Shaping a minibinder for S-ribosylhomocysteine lyase

A proline set in a helix, with glutamates close by, marks the site studied here on S-ribosylhomocysteine lyase from a Candidatus Bathyarchaeota archaeon. Facing it is a helical minibinder of 79 residues. All the structures and binding effects that follow are computed predictions, not measurements.

Target sequence: MQLESFSLDHTKIKAPYVRLSKRVAVPGSSYEISTFDFRLRTPNTELLTPKVTHSLEHLFAVALRAEFEEHQRDLQVLDVSPMGCRTGYYLTVLNPAGALPLSRATEAVRAMLPEALEIRELPGARLEMCGAYREHDFEQAREEIVRLTREEIVSLEKPPLLG

Starting binder: QSYAELKTPEGRQRFARRIYREADELIRELEGGLPYDPAVKARAENLYAAFREMMRVDPANYPEYLEVYLRLVEVVDAQ

Here is the predicted structure of the unmutated complex.
């Protein structure tokens, strides 16, 4: 089985978008695990710097969880992880089967961005809380969020695939 | 609760006018030197929540809500 991300034709997509990367049923449960691809920068163009990538990881981890707790308590954010190419994040959520269609995940991503701007100190950026506590650029991360709030973040329902 | 009037278009319009007015007042007061004490902070946070809710329930007007919201964040950040 190919990795799902390797099937995506990166030359034919434009950021920003959210797309469904994968769903996996939890055996014996009415829950499933959903992984979404939140792409901030168009692939193979200007990348996020490592410091901005790290700061956004912390901001999104807090803001996305706050968004779900505020509006839907049976969804649980399991992970927010940067893509190795530094153009986006994988968002992994434990959700009741059928409860988190792509459009709703995209709405949650859009809603968490203003919430992230209300965070005035970078969360988890101290020696005891973070493995690379100086590897951050909070101001540039906030500027990226402002840019994203002004863009149309699309639900990419039919991602272009390599044939 | 405080968002019950958002169930109708008329309620949404009335609520929007109110929070635009309150945001304009707070921005002018802060630019005029109002100290950023806990009561003023609470006013800002209530407006943040209200604008976020309008951006969710009335997406047709999202750009207008967003710009007022971003201006409020900018003014508060300057404190």

Mutations always refer to the binder. Each candidate is made from the running best, initially the starting binder, and compared with it.

What happens to binding when the binder carries R56Y, replacing a helix 3 arginine that forms a salt bridge with target Glu67? Predicted binding deteriorates, and the starting binder stays. No reliable pose emerges for the candidate. In this setting, the neutral ring may give up the charge pair without gaining anything in return.

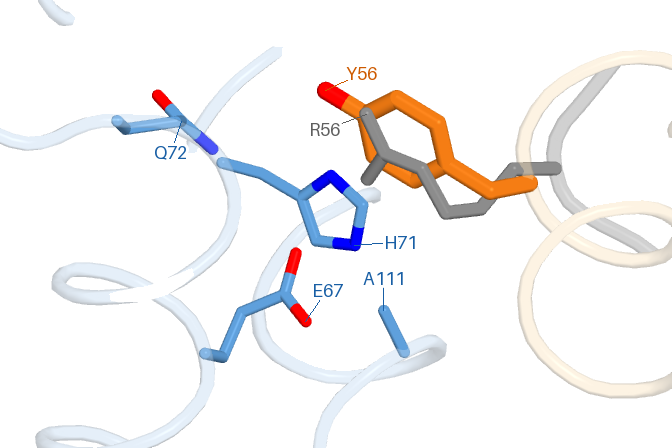
R56Y near target Glu67, His71, Gln72 and Ala111, with the old side chain gray, the new one orange and target residues blue. Only one of the repeated predictions is pictured each time, with dashes for its possible hydrogen bonds; the text follows the consensus of the predictions, so the two can differ.

What is the consequence of Y48A, which removes a helix 3 ring resting against target Glu118? Predicted binding is about the same, and the mutation is not kept. Ala48 only grazes Glu118, and binder Val76 loses its backbone hydrogen bond to target Arg120. The ring's packing seems to contribute little here.

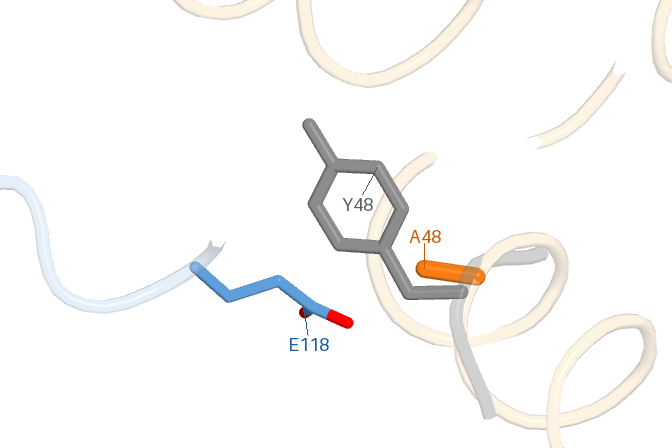
Y48A beside target Glu118.

How would binding shift with L66S/V73R/A78S in helix 4? Leu66 lies against target Thr149 and Arg150, Val73 brushes target Leu117 and Arg142, and Ala78 has no lasting contact. Binding is predicted to weaken greatly, and the candidate, lacking a dependable pose, is dropped. Serine may sacrifice packing at 66, or the new arginine may repel target Arg142.

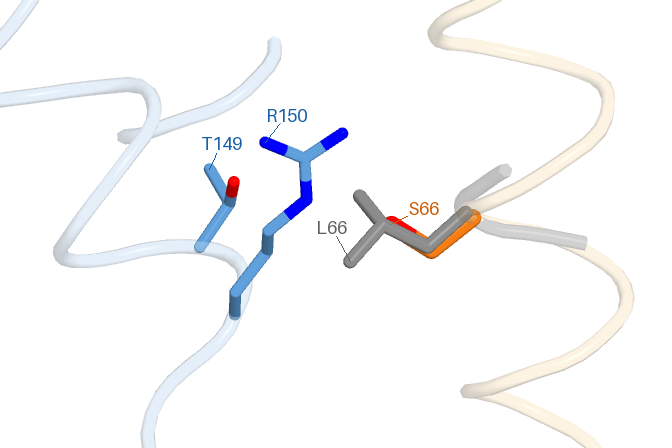
L66S overlaid on the earlier pose, with target Thr149 and Arg150.

How does Y36K/M55V/Q79G affect recognition? The binder's loop residues Tyr36 and Gln79 skim target Arg120, while Met55 in helix 3 rests on target Pro114. Predicted recognition suffers badly, so nothing is kept. The model cannot place this candidate with confidence. A short, branched valine might fit poorly at 55, but the loop mutations could matter as much.

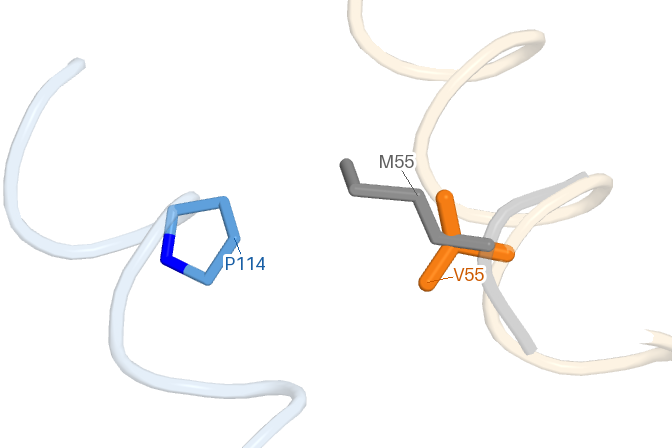
M55V overlaid on the earlier pose, with target Pro114.

What happens with Y48F/E67A/D77E? Binder Tyr48 leans on target Glu118. In helix 4, binder Glu67 pairs with target Arg150, and Asp77 with target Arg120 and Arg142. Predicted binding deteriorates sharply, and the starting binder remains. There is no trustworthy pose, but alanine cannot keep a salt bridge, and the longer glutamate may misplace the charge at 77.

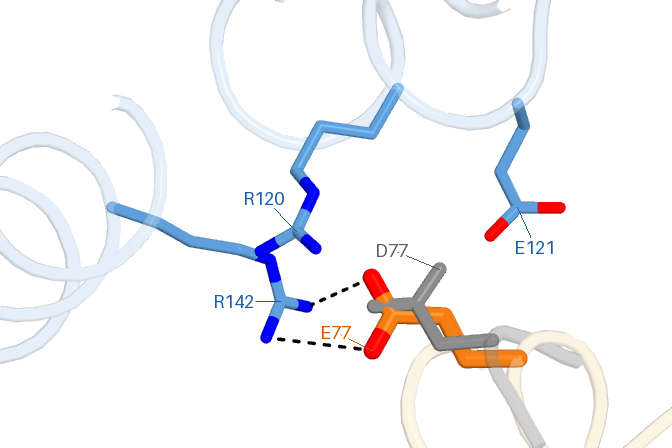
D77E near target Arg120, Glu121 and Arg142.

What follows from S2N/Y20F/Y69H/V73I? Ser2 and Tyr20, in helices 1 and 2, make no steady target contact. In helix 4, Tyr69 packs against target Pro114 and Glu118, hydrogen bonding to the former's backbone and to the latter, while Val73 brushes target Leu117 and Arg142. Predicted binding is enhanced, and this candidate becomes the running best.

His69 keeps the packing and the Glu118 bond but loses the backbone bond. Ile73 settles against target Leu117 and Glu118. Binder Arg52 shifts its packing from target Pro114 to Glu118, Val76 gains packing against target Arg120, and Leu66 leaves target Arg150. Isoleucine's extra carbon plausibly fills a gap, although no mutation can be credited alone.

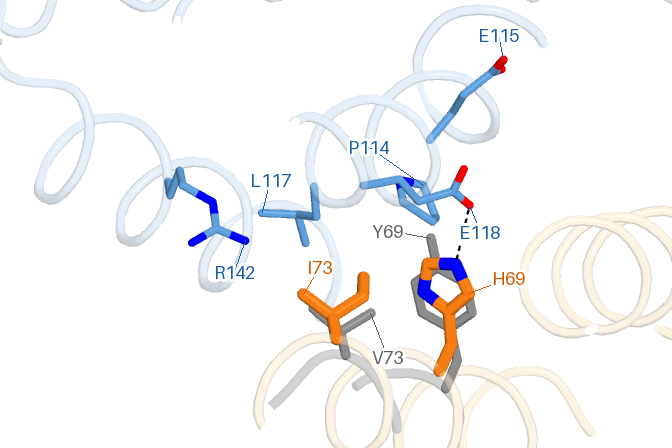
Y69H/V73I among target Pro114, Leu117, Glu118 and Arg142.

How would binding shift with M55W/V76Q/D77E? Met55 touches target Pro114, Val76 meets target Arg120 through packing and a backbone hydrogen bond, and Asp77 bridges target Arg120 and Arg142. Binding is expected to weaken greatly, and the candidate is discarded with its pose uncertain. Tryptophan may be too bulky, or the other mutations may disturb the fit against the arginines.

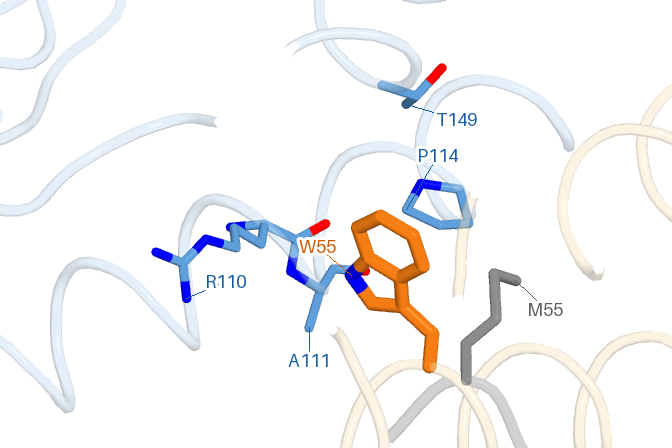
M55W near target Arg110, Ala111, Pro114 and Thr149.

How does recognition respond to V76I alone, enlarging the helix 4 valine that lies against target Arg120? Predicted recognition improves, and Ile76 joins the running best. It keeps the same packing and backbone hydrogen bond, while binder Arg52 stops packing against target Glu118. These contacts do not explain the gain, though isoleucine generally suits a helix better than valine.

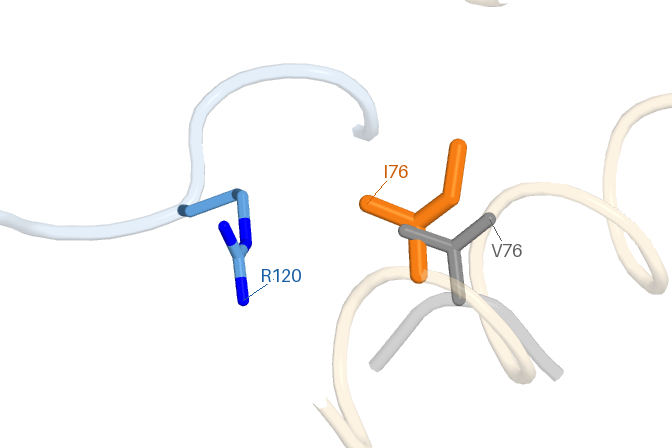
V76I beside target Arg120.

What happens when the binder carries R56M/Y62F/E67K/H69F? Arg56 pairs with target Glu67 and touches target His71. In helix 4, Tyr62 bonds to the backbone of target Thr149, binder Glu67 pairs with target Arg150, and His69 contacts target Pro114 and Glu118. Predicted binding deteriorates severely, and the running best stands. No clear pose emerges. The phenylalanines cannot make the old hydrogen bonds, methionine has no charge, and lysine may repel Arg150, so several losses probably add up.

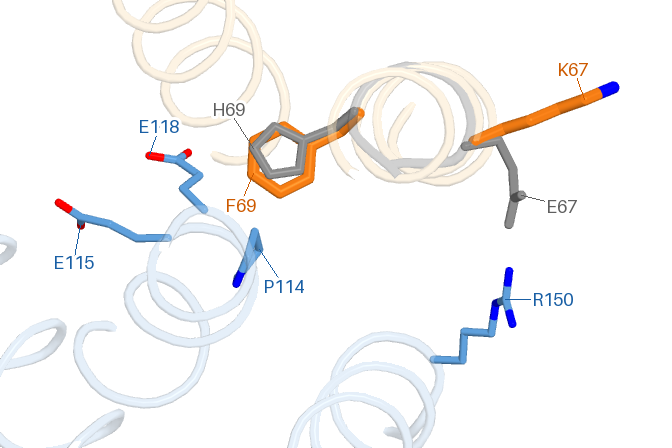
H69F/E67K overlaid on the earlier pose, with target Pro114, Glu118 and Arg150.

What is the consequence of R52L/R56I/I76V? Arg52 in helix 3 now forms salt bridges with target Glu70 and Glu118 and lies along target Glu115. Arg56 meets target Glu67 and His71, and Ile76 meets target Arg120. Predicted binding is much reduced, and the candidate is dropped without a reliable pose. Hydrocarbon side chains are probably poor substitutes for arginines against this acidic patch.

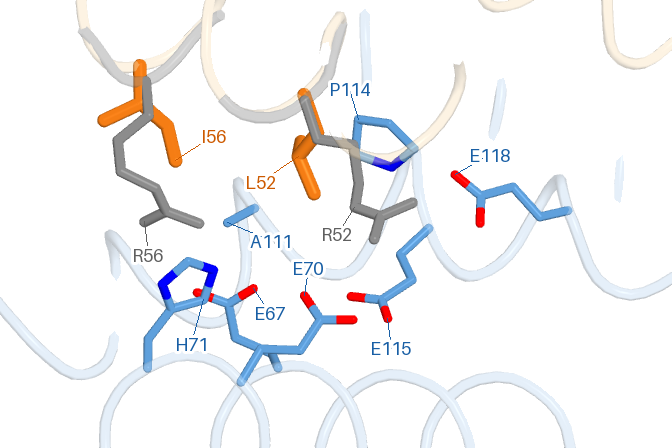
R52L/R56I overlaid on the earlier pose, with target Glu67, Glu70, His71 and Glu118.

How would binding shift with R52F/R56M/L66I/L70A? This replaces the same glutamate-binding arginines, plus Leu66 and Leu70 in helix 4, which rest on target Thr149 and Val146 respectively. Binding is predicted to weaken greatly, so none is carried forward. The pose is unresolved. Lost charge pairing is again a suspect, along with thinner packing from helix 4.

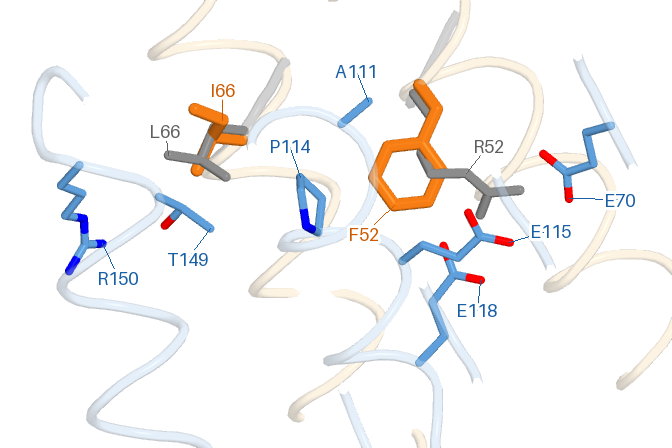
R52F/L66I overlaid on the earlier pose, with target Glu70, Glu115, Glu118 and Thr149.

How does H69Y affect recognition, restoring tyrosine where histidine packs against target Pro114 and Glu118 and hydrogen bonds to the latter? Predicted recognition suffers badly, and the running best keeps His69. Tyr69 retains those contacts and regains the bond to the Pro114 backbone, while binder Ile73 loses its packing against Glu118. The larger ring may disturb its neighbour in this setting, but the contacts hardly explain so large a fall.

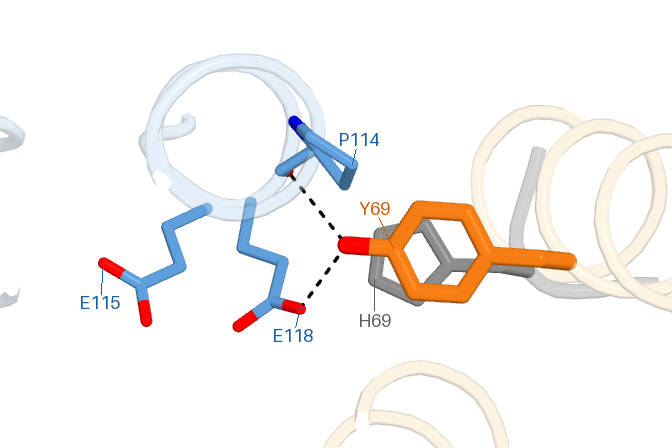
H69Y beside target Pro114, Glu115 and Glu118.

What happens with M55I/R56Y/H69Y? Met55 rests on target Pro114, Arg56 meets target Glu67 and His71, and His69 contacts target Pro114 and Glu118. Predicted binding improves, and all three mutations enter the running best.

Ile55 now packs against target Ala111. Tyr56 lies against target His71 and Gln72 and hydrogen bonds to the His71 backbone, while Tyr69 keeps the contacts histidine had. Binder Glu53 gains a hydrogen bond to target His71, Pro59 reaches target Glu107, and Tyr62 moves its bond from the backbone of target Thr149 to that of Arg110. Binder Glu67 and Leu70 let go of target Arg150 and Val146.

The binder appears to have reseated itself. R56Y and H69Y each lost when tried alone on earlier designs, so the benefit probably depends on the combination and cannot be assigned to M55I by itself.

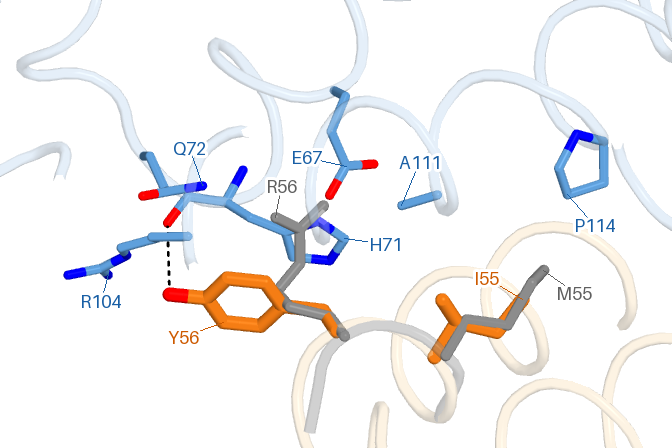
R56Y/M55I with the earlier binder overlaid on this candidate's pose, near target His71, Gln72, Ala111 and Pro114.

What follows from Y56W/P63R/Y69H? Tyr56 lies against target His71 and Gln72, Pro63 in helix 4 grazes target Arg110, and Tyr69 contacts target Pro114 and Glu118. Predicted binding is greatly reduced, and the candidate is set aside with no dependable pose. Tryptophan may fail to reproduce tyrosine's bond to the His71 backbone, and the added arginine may repel Arg110.

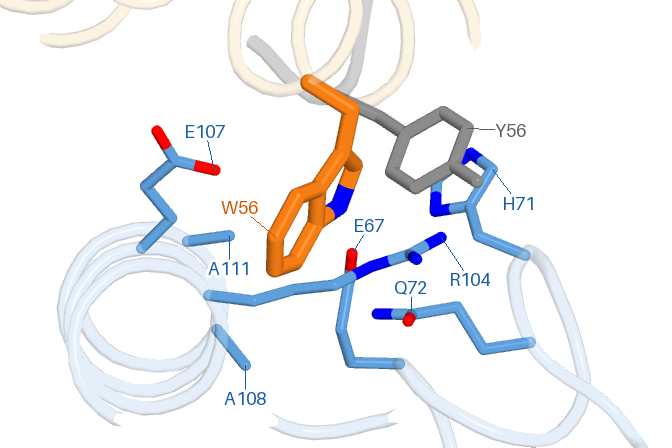
Y56W overlaid on the earlier pose, with target His71, Gln72, Arg104 and Glu107.

How would binding shift with E53R/Y56G/I73L/D77Y? Glu53 and Tyr56 hydrogen bond to target His71, Ile73 presses on target Leu117, and Asp77 pairs with target Arg120 and Arg142. Binding is expected to weaken sharply, leaving the running best unchanged. The candidate cannot be placed reliably. Removing the ring at 56 and the charge at 77 plausibly loosens both ends of the interface.

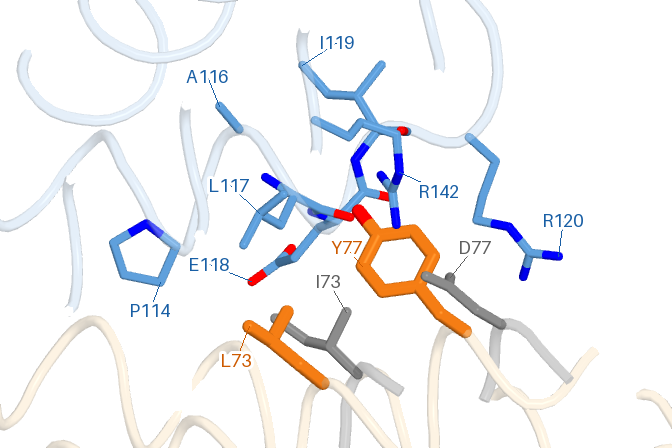
D77Y/I73L overlaid on the earlier pose, with target Leu117, Arg120 and Arg142.

How does I76V affect recognition, now that Ile76 only skims target Arg120? Predicted recognition suffers, and isoleucine stays. Val76 makes the same faint contact, so the interface offers no clear explanation. The result agrees with the earlier V76I comparison and may reflect a steadier helix 4 with isoleucine.

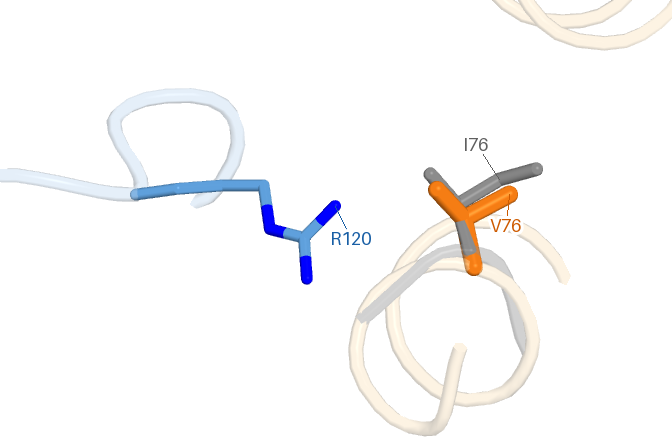
I76V beside target Arg120.

What happens with E53H/Y56Q/Y69H, where Glu53 and Tyr56 hold target His71 and Tyr69 covers target Pro114 and Glu118? Predicted binding deteriorates greatly, and the mutations are dropped. No convincing pose is found. Weakened contacts around His71 are a plausible cause, and His69, present in earlier running bests, may suit this arrangement less well.

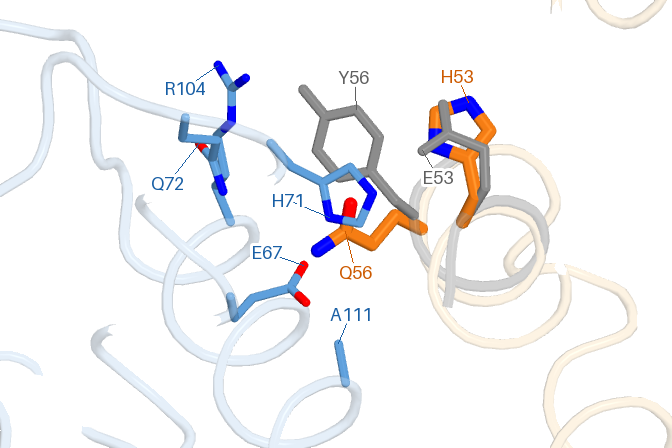
Y56Q/E53H overlaid on the earlier pose, with target Glu67, His71 and Gln72.

What is the consequence of A49N/Y56W/P59G/L66V? Ala49 in helix 3 brushes target Glu70, Tyr56 meets target His71 and Gln72, the loop residue Pro59 rests on target Glu107, and Leu66 touches target Pro114 and Thr149. Predicted binding is much reduced, and the running best holds. With the pose uncertain, the cause is open: glycine may loosen the loop, valine may fall short, or tryptophan may crowd His71.

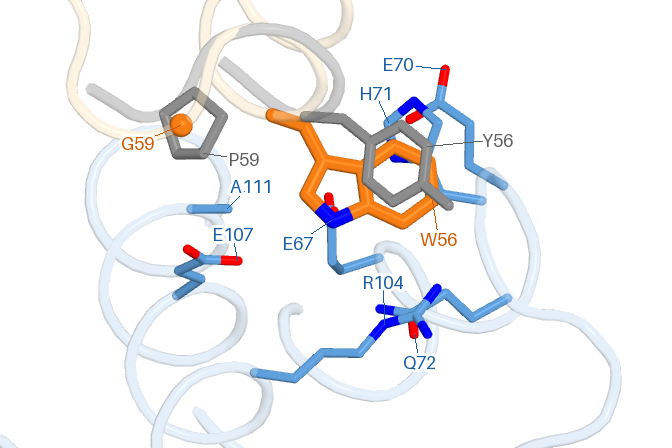
Y56W/P59G overlaid on the earlier pose, with target His71, Gln72 and Glu107.

The best design overall carries S2N/Y20F/M55I/R56Y/V73I/V76I, with position 69 back at its original tyrosine. It is predicted to bind far better than the starting binder, and its interface is modelled with confidence.

Final binder: QNYAELKTPEGRQRFARRIFREADELIRELEGGLPYDPAVKARAENLYAAFREMIYVDPANYPEYLEVYLRLIEVIDAQ

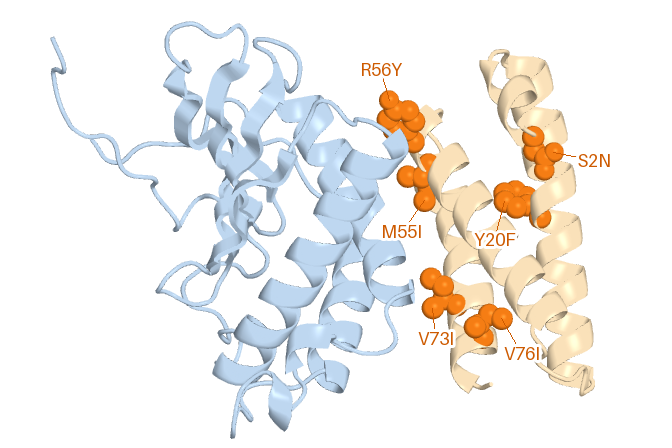
The final complex, with the target pale blue, the binder pale orange and side chains that differ from the start as orange spheres.

The predictions favor a binder that covers the target helix around Pro114 and meets the charges nearby. At the centre, binder Leu66 and Tyr69 pack against that proline, Tyr69 hydrogen bonds to target Glu118, and isoleucines at 55 and 73 cover target Ala111 and Leu117. Binder Arg52 supplies a positive charge for target Glu70 and Glu118, and Asp77 a short acidic side chain for target Arg120 and Arg142. Binder Glu53 and Tyr56 hydrogen bond to target His71, with Pro59 and Tyr62 extending the interface to target Glu107 and Arg110. Isoleucine is favored over valine at binder position 76, while the ring at 48 seems dispensable, at least in the starting binder.

The predictions discourage removing the charge at binder position 52, replacing Asp77 or Leu66, and putting tryptophan at 55 or 56, though each warning rests on candidates with several mutations. They favor tyrosines at 56 and 69 in company with Ile55, so those positions are best judged together.